The target is a bacterial cytochrome c (mono- and diheme variants), possibly a single domain of the protein.

Target sequence: MSRRCLIVLAGVLATSASTAQVPSPLDPATVEAGRAIYGENCVACHGERGQGAENWRQPDENGNLPPPPHDASGHAWRHPDAVLYHMVLDGWRDPFNKMEDLTMPPFEGVLEPREIRAVLIYVKTLWTPEQRAAQAEESRDRPFPDEAHTPVGHGRP

Starting minibinder sequence: MSIEELEKLSDEELERLVKYVEENKEELKEKYIKMSKNLKMAEKVEKEIKEKFKEIKVPYSEELLKAIFSFLGLDRGGF

The two are predicted to dock like this:
């Protein structure tokens, strides 16, 4: 690999070494609700601890990737709240897969908006403080949609 | 990751590609997400990206696009 390619592309990736503010604490009631939802809807694929499949970076014969980790070892923390919300709501497919198959099923009609938010709040408990802070910064302009918030003791801070 | 496709680019082509990526980092992240929704959207977004490659006079390849997303921290696998 030539130094020119590495140096030039390294400039693009020299980003987001964030000194982000400590994010607000997660609401314990929402975390507990999310934990229950995770146990019923996510664990079968993503594991009891959110560790994902063992070879999650290895596509199968059809180009489908196994379930990734939701914990600190994966890449969920790299996405802002709005993006994570829609990955759960609409499902997800590998952008380069030439088939219609979704590798993450949609939860529209299975989980209510507030339940999608709750499970994602629970997932945040699986991240490092640094990952939490970086993800919170990315979420500032891309929050959970309004319909995902509930006023019943789980309202917005 | 296909470093080989990057090495096929002239110095001028590589410089234009890096400038494009730096100037459009957030848009490219959004395109990645759109490509993950369904096949029709992925094809539409890929067509848009091909047109941008044509505008900056860099030959398009799927491997170059994969490399761009990888450098932006957007691994395959999703959520």
């Amino acid at each position: 690999m030539s130094r020119r390619c590495l140096i030039v592309l390294a400039g693009v990736l020299a980003t987001s070494a964030s000194t982000a503010q400590v994010p607000s604490p997660l609401d314990p009631a929402t975390v507990e609700a999310g934990r229950a939802i995770y146990g019923e809807n996510c664990v079968a694929c993503h594991g009891e601890r959110g560790q994902g499949a063992e070879n999650w970076r290895q596509p199968d014969e059809n180009g489908n990737l196994p379930p990734p980790p939701h914990d600190a070892s994966g890449h969920a923390w790299r996405h802002p709240d709005a993006v994570l919300y829609h990955m759960v709501l609409d499902g997800w497919r590998d952008p380069f897969n030439k088939m219609e198959d979704l590798t993450m099923p949609p939860f529209e009609g299975v989980l209510e908006p507030r339940e999608i938010r709750a499970v994602l709040i629970y997932v945040k408990t699986l991240w490092t403080p640094e990952q939490r802070a970086a993800q919170a910064e990315e979420s500032r302009d891309r929050p959970f949609p309004d319909e995902a918030h509930t006023p019943v003791g789980h309202g917005r801070p | 990751m296909s470093i080989e496709e990057l090495e096929k680019l002239s110095d001028e082509e590589l410089e234009r590609l890096v400038k494009y990526v730096e100037e459009n980092k957030e848009e490219l992240k959004e395109k990645y997400i759109k490509m993950s929704k369904n096949l029709k959207m992925a094809e539409k977004v890929e067509k848009e990206i091909k047109e941008k490659f044509k505008e900056i006079k860099v030959p398009y390849s799927e491997e170059l696009l994969k490399a761009i997303f990888s450098f932006l921290g957007l691994d395959r696998g999703g959520f």

All structures and outcomes here are computed predictions, not laboratory measurements.

From what the model says, Asp11Glu/Glu62Lys, the first trial, likely diminishes binding greatly. In the starting design, the initial baseline, helix 2 residue Asp11 forms a salt bridge with target Arg4, while Glu62 in helix 4 pairs with target Lys98 and lies against Phe96. The variant has no reliable pose. Charge reversal beside Lys98 is a plausible cause, but the longer acid at position 11 may contribute.

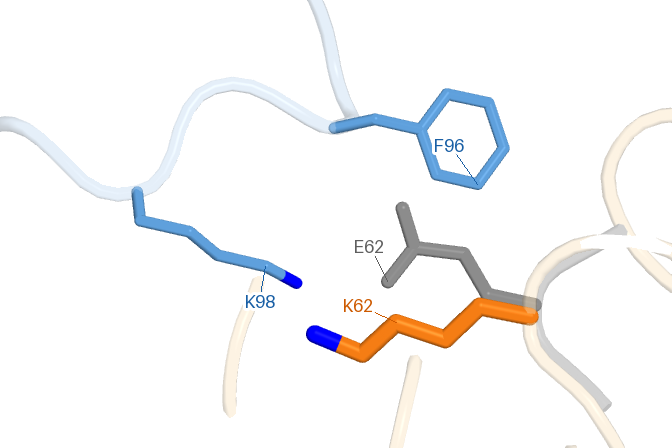
Glu62Lys overlaid on the earlier pose near target Phe96 and Lys98, with the old side chain gray, the new one orange and target residues blue. The close-ups each come from a single predicted structure, whose polar contacts are dashed; the description keeps to bonds found in a majority of the models.

Our calculations indicate that Ile3Leu/Ile33Phe/Glu62Lys disfavors complex formation. Binder Ile3 in helix 1 normally touches target Met1, and Ile33 in helix 2 rests on target Val83. Again the model cannot place the binder with confidence. The shared Glu62Lys casts suspicion on the charge reversal without isolating it.

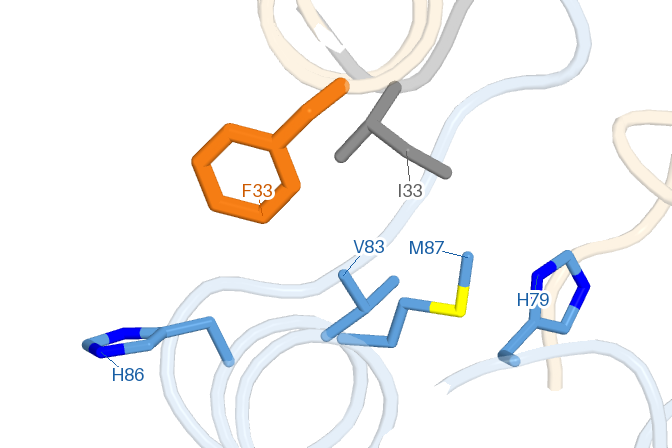
Ile33Phe beside target His79, Val83, His86 and Met87.

With Gly77Asn, binding is expected to increase relative to the baseline. Glycine, in the binder's C-terminal loop, only grazes the target. Asparagine reaches target Leu65 and Pro68 and hydrogen bonds to His75 and the backbone of Trp56 and Pro66. A compact polar side chain appears to fill unused space here. This variant becomes the baseline.

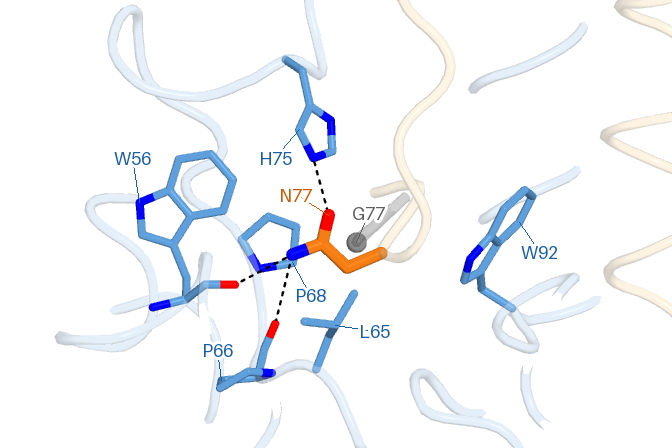
Gly77Asn among target Trp56, Leu65, Pro66, Pro68, His75 and Trp92.

The Glu26Pro/Lys66Pro/Asn77Ser variant, set against the baseline, is predicted to bind about equally well. Proline at position 26 in helix 2 gives up a salt bridge with target Arg142, while Pro66 in helix 4 keeps lysine's contact with target Phe96. Binder Ser77 loses asparagine's hydrogen bonds but still sits against target Leu65 and Pro68, and makes a backbone hydrogen bond to Trp92. The lost bonds may be dispensable, or the replacements may offset one another. The baseline stays.

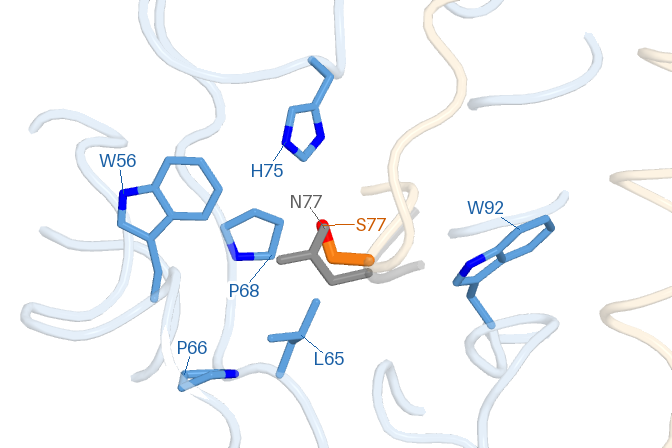
Asn77Ser with target Trp56, Leu65, Pro66, Pro68, His75 and Trp92.

In terms of predicted binding, Ala42Val is a step backward from the baseline. This helix 3 position only brushes target Arg93 and Pro95 with either side chain, and valine also skims Lys98. Binder Leu39 loses a backbone hydrogen bond to target Glu100, while binder Glu46 gains a salt bridge with target Lys98. These contacts offer no clear explanation, though valine is generally less suited to helices than alanine.

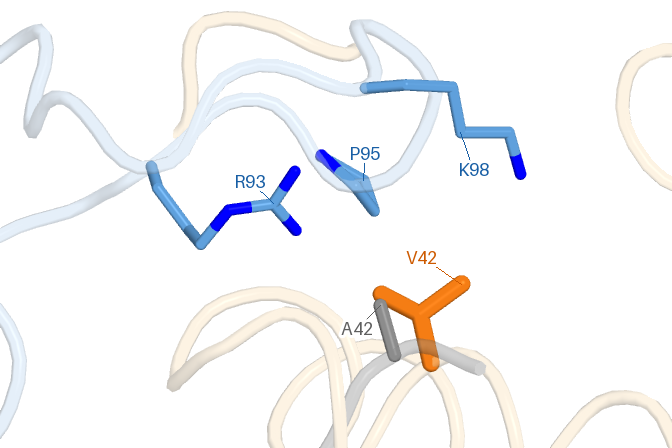
Ala42Val near target Arg93, Pro95 and Lys98.

Following Ser36Thr/Lys40Ser, the binder is predicted to bind more weakly. Ser36 in helix 2 lies against target Trp92 and shares a backbone-to-backbone hydrogen bond with Arg93. Threonine touches Trp92 and Pro95 but lacks that bond, and binder Ile33 loses contact with Trp92. Position 40 in helix 3 is only marginally in contact with target Glu100, before and after. The branched threonine may hold the backbones apart, though its effect is not isolated.

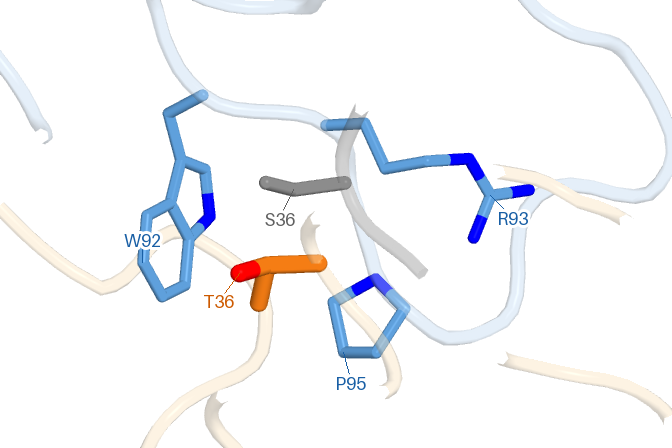
Ser36Thr beside target Trp92, Arg93 and Pro95.

The model suggests that Met35Trp/Ser36Gln sharply diminishes binding. In the baseline, both helix 2 residues hydrogen bond through their backbones to target Arg93, and Met35 also leans on target Pro95. No dependable pose emerges for the variant. Two larger side chains could be too much where the chains approach so closely.

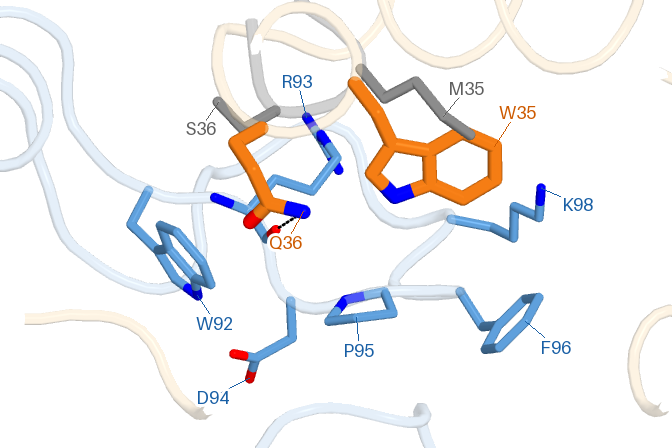
Met35Trp/Ser36Gln along the target loop from Trp92 to Lys98.

Calculations indicate that Asn38Tyr/Arg76Lys strongly disfavors the complex. Binder Asn38, in a loop, has only glancing contact with target Arg93 and Glu100. Binder Arg76, in the C-terminal loop, forms a salt bridge with target Asp94, touches Leu65 and Phe96, and makes a backbone hydrogen bond to Trp92. The variant's placement is uncertain. Lysine keeps the charge but lacks arginine's flat, multiply bonding head, which may matter, as may the bulk of tyrosine.

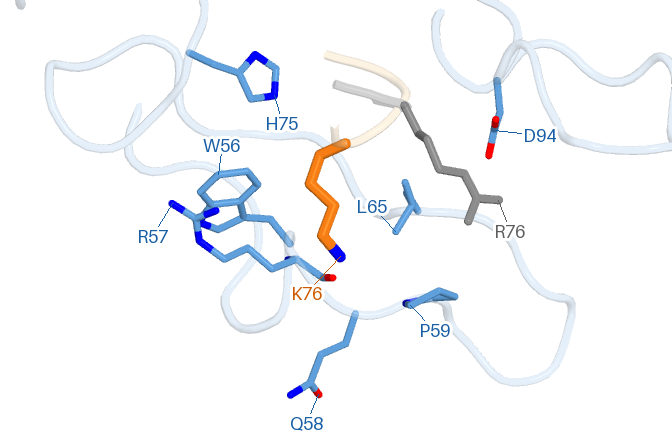
Arg76Lys overlaid on the earlier pose, with target residues including Trp56, Leu65, His75 and Asp94.

For Leu39Phe/Phe69Leu/Asn77Phe, binding is expected to fall far below the baseline. The original Leu39 in helix 3 rests against target Lys98 and Glu100, Phe69 in helix 4 meets target Phe96, and Asn77 bonds to the target backbone. The replacements reshape all these sites and remove the polar amide. Without a trustworthy pose, their effects cannot be separated.

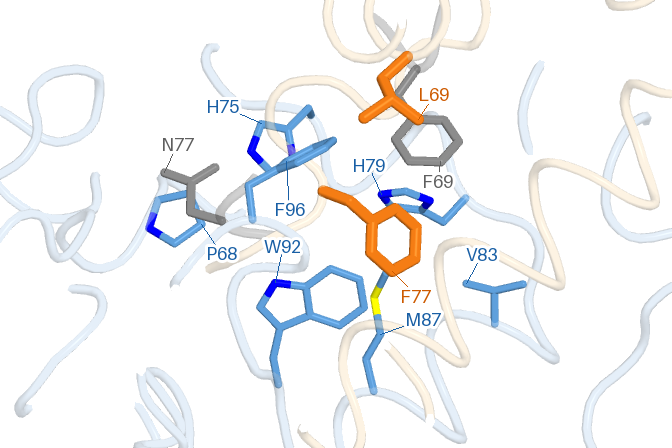
Phe69Leu and Asn77Phe overlaid on the earlier pose, with target residues including Pro68, His75, Trp92 and Phe96.

The Ile3Glu/Ser36Gly variant is modelled as a stronger binder than the baseline. In helix 1, Glu3 touches target Met1, whereas isoleucine has no steady contact in the baseline. Binder Gly36 gives up serine's contact with target Trp92 but keeps the backbone bond to Arg93. Along with the threonine and glutamine variants, this suggests that position 36 favors a very small residue, although Glu3 could account for the gain. Both replacements are carried forward.

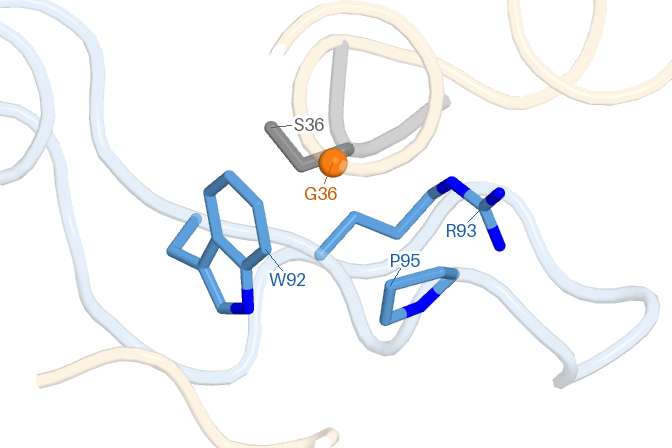
Ser36Gly next to target Trp92, Arg93 and Pro95.

In predicted binding, Lys66Met/Gly78Val/Phe79Ile is an improvement over the baseline. Binder Met66 keeps the contact with target Phe96. In the C-terminal loop, Val78 trades glycine's backbone hydrogen bond to target His79 for packing against His79 and Met87. Binder Ile79 retains phenylalanine's contacts with target His70, Met87, Val88 and Met104, loses Ala76, Leu84 and Leu120, and adds Trp92. Nearby, binder Asp75 gains a salt bridge with target Arg78 and a hydrogen bond to His79. Two medium-sized hydrophobic residues may seat the loop better than one large ring. All three replacements join the baseline, with no way to apportion credit.

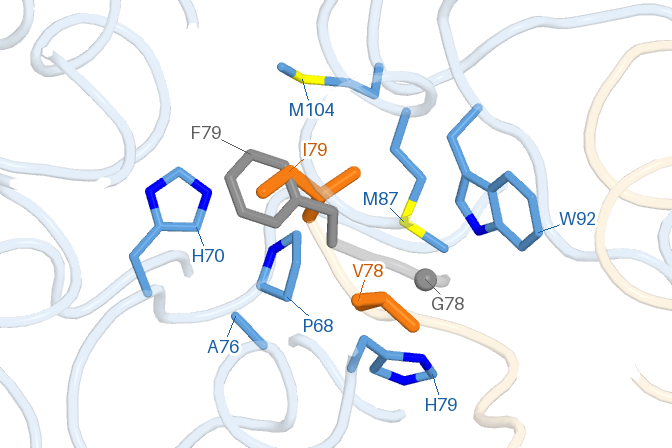
Gly78Val/Phe79Ile among target His70, His79, Met87, Trp92, Met104 and their neighbors.

After Leu65Lys, the binder is expected to bind much more weakly. Leu65 is among the helix 4 residues that surround target Phe96, and the lysine variant has no convincing pose. A charge probably suits this nonpolar contact poorly and may also disturb the binder's own packing.

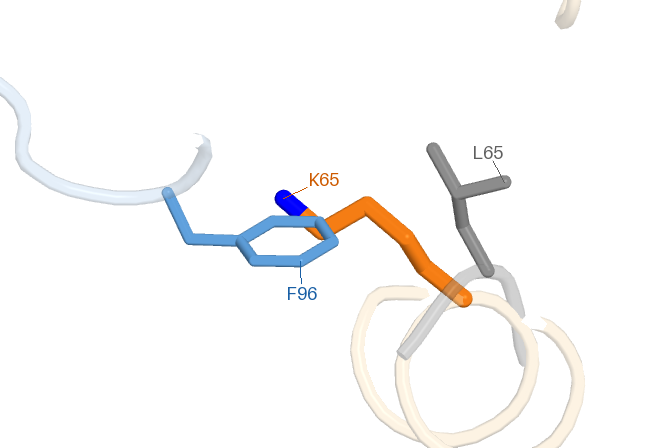
Leu65Lys overlaid on the earlier pose beside target Phe96.

According to the model, Glu7Gln likely diminishes binding. Glu7 in helix 1 touches target Ser2 and hydrogen bonds to its backbone, whereas glutamine merely brushes Ser2, Arg4 and Cys5. The neutral amide is a weaker hydrogen bond acceptor than the carboxylate, which may explain the decline. Binder Asp75 also loses its bond to target His79.

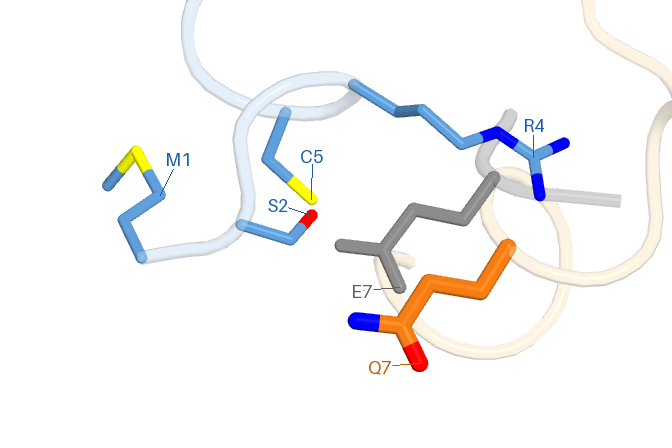
Glu7Gln near target Met1, Ser2, Arg4 and Cys5.

Our calculations show Lys29Arg/Asp75Leu/Arg76Tyr heavily disfavoring complex formation. Binder Lys29 in helix 2 has no consistent target contact. Binder Asp75, however, bonds to target His75, His79 and Arg78, and binder Arg76 pairs with target Asp94. The model finds no secure placement for the variant. Removing both of these complementary charges from the loop is the likeliest cause.

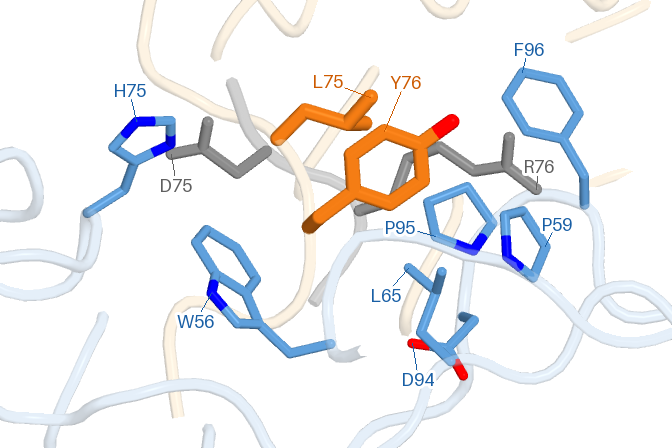
Asp75Leu/Arg76Tyr with target residues including His75, Asp94, Pro95 and Phe96.

With Asn77Phe alone, binding is expected to decrease markedly from the baseline. The ring touches target Trp56, Arg57, Leu65 and His75, but the Pro68 contact and the hydrogen bonds to the backbone of Trp56 and Pro66 disappear. Binder Asp75 also loses its bond to target His79, and binder Ile79 its contact with target Val88. Since the serine-containing variant holds level without asparagine's bonds, bulk that unsettles the loop is a better explanation than those bonds alone.

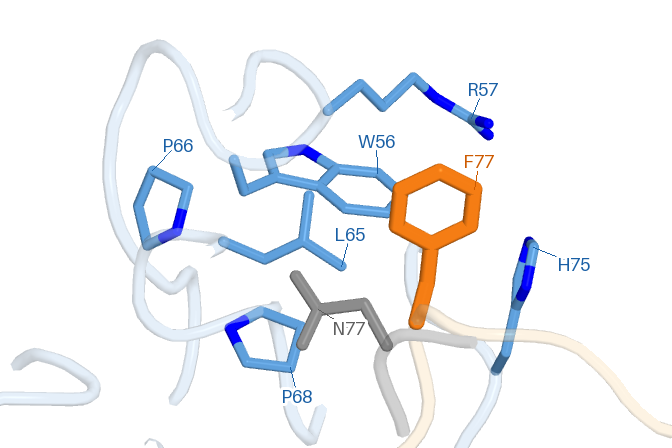
Asn77Phe among target Trp56, Arg57, Leu65, Pro66, Pro68 and His75.

The Leu74Ala variant is predicted to be a weaker binder than the baseline. Either side chain at this loop position scarcely reaches target His79, yet with alanine the neighboring binder Asp75 loses its hydrogen bond to that histidine. Leucine may act indirectly by holding the loop in shape.

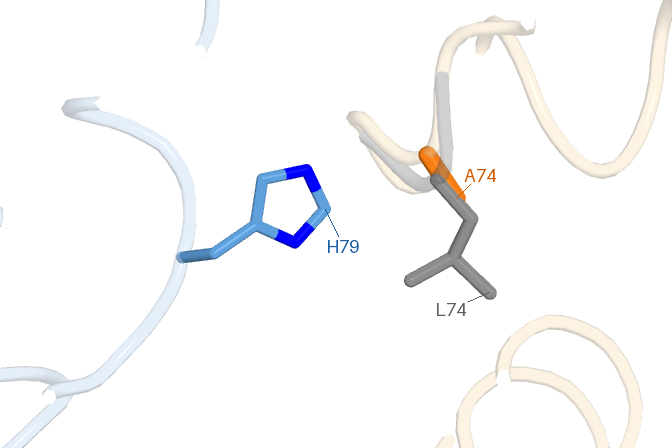
Leu74Ala beside target His79.

In terms of modelled binding, Ile79His is a large step backward from the baseline. The binder's terminal residue leaves the pocket formed by target His70, Met87, Val88, Trp92 and Met104, and instead hydrogen bonds to Arg57. Binder Asp75 loses its contacts with target His75 and Arg78. Because phenylalanine can occupy this pocket, histidine's polarity is a more likely problem than its ring.

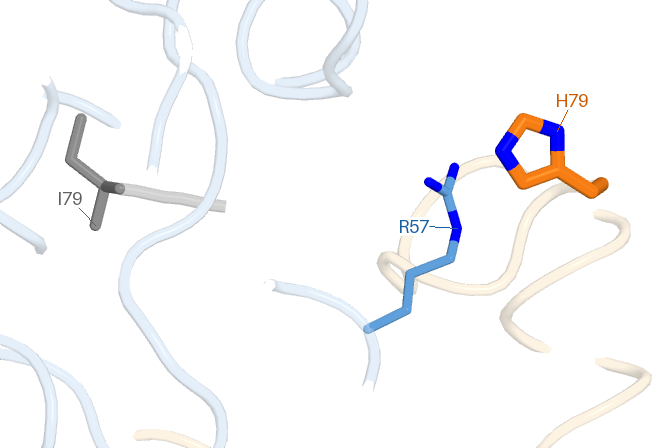
Ile79His near target Arg57, with the old binder overlaid on the new pose.

The best design overall carries Ile3Glu/Ser36Gly/Lys66Met/Gly77Asn/Gly78Val/Phe79Ile. It is predicted to bind far better than the starting design, and its interface is modelled with confidence.

Final sequence: MSEEELEKLSDEELERLVKYVEENKEELKEKYIKMGKNLKMAEKVEKEIKEKFKEIKVPYSEELLMAIFSFLGLDRNVI

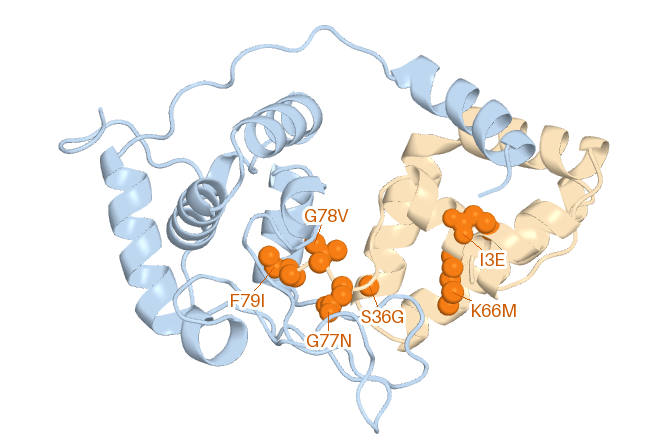
The whole final complex, with the target pale blue, the binder pale orange and side chains that differ from the start as orange spheres.

The predictions favor a binder anchored by its C-terminal loop. Position 79 suits a hydrophobic side chain for the pocket around target Met87, Val88 and Met104, with valine at 78 alongside. Position 77 suits a compact polar residue such as asparagine. Binder Asp75 and Arg76 supply charges complementary to target Arg78 and Asp94, apparently with support from binder Leu74.

Along the target loop from Trp92 to Glu100, the predictions favor a very small residue at binder position 36, allowing a backbone bond to target Arg93. They also favor nonpolar residues at binder positions 65 and 69 around target Phe96, and an acid at 62 facing target Lys98, while position 66 appears tolerant. At the target's N-terminus, the favored design keeps binder Glu7 against Ser2 and binder Asp11 against Arg4.

The single replacements predicted to weaken binding, and so best avoided, are histidine at binder position 79, phenylalanine at 77, alanine at 74, lysine at 65, valine at 42 and glutamine at 7. Combined replacements also argue, less directly, against extra bulk at 35 and 36, a positive charge at 62, and removing the charges at 75 and 76.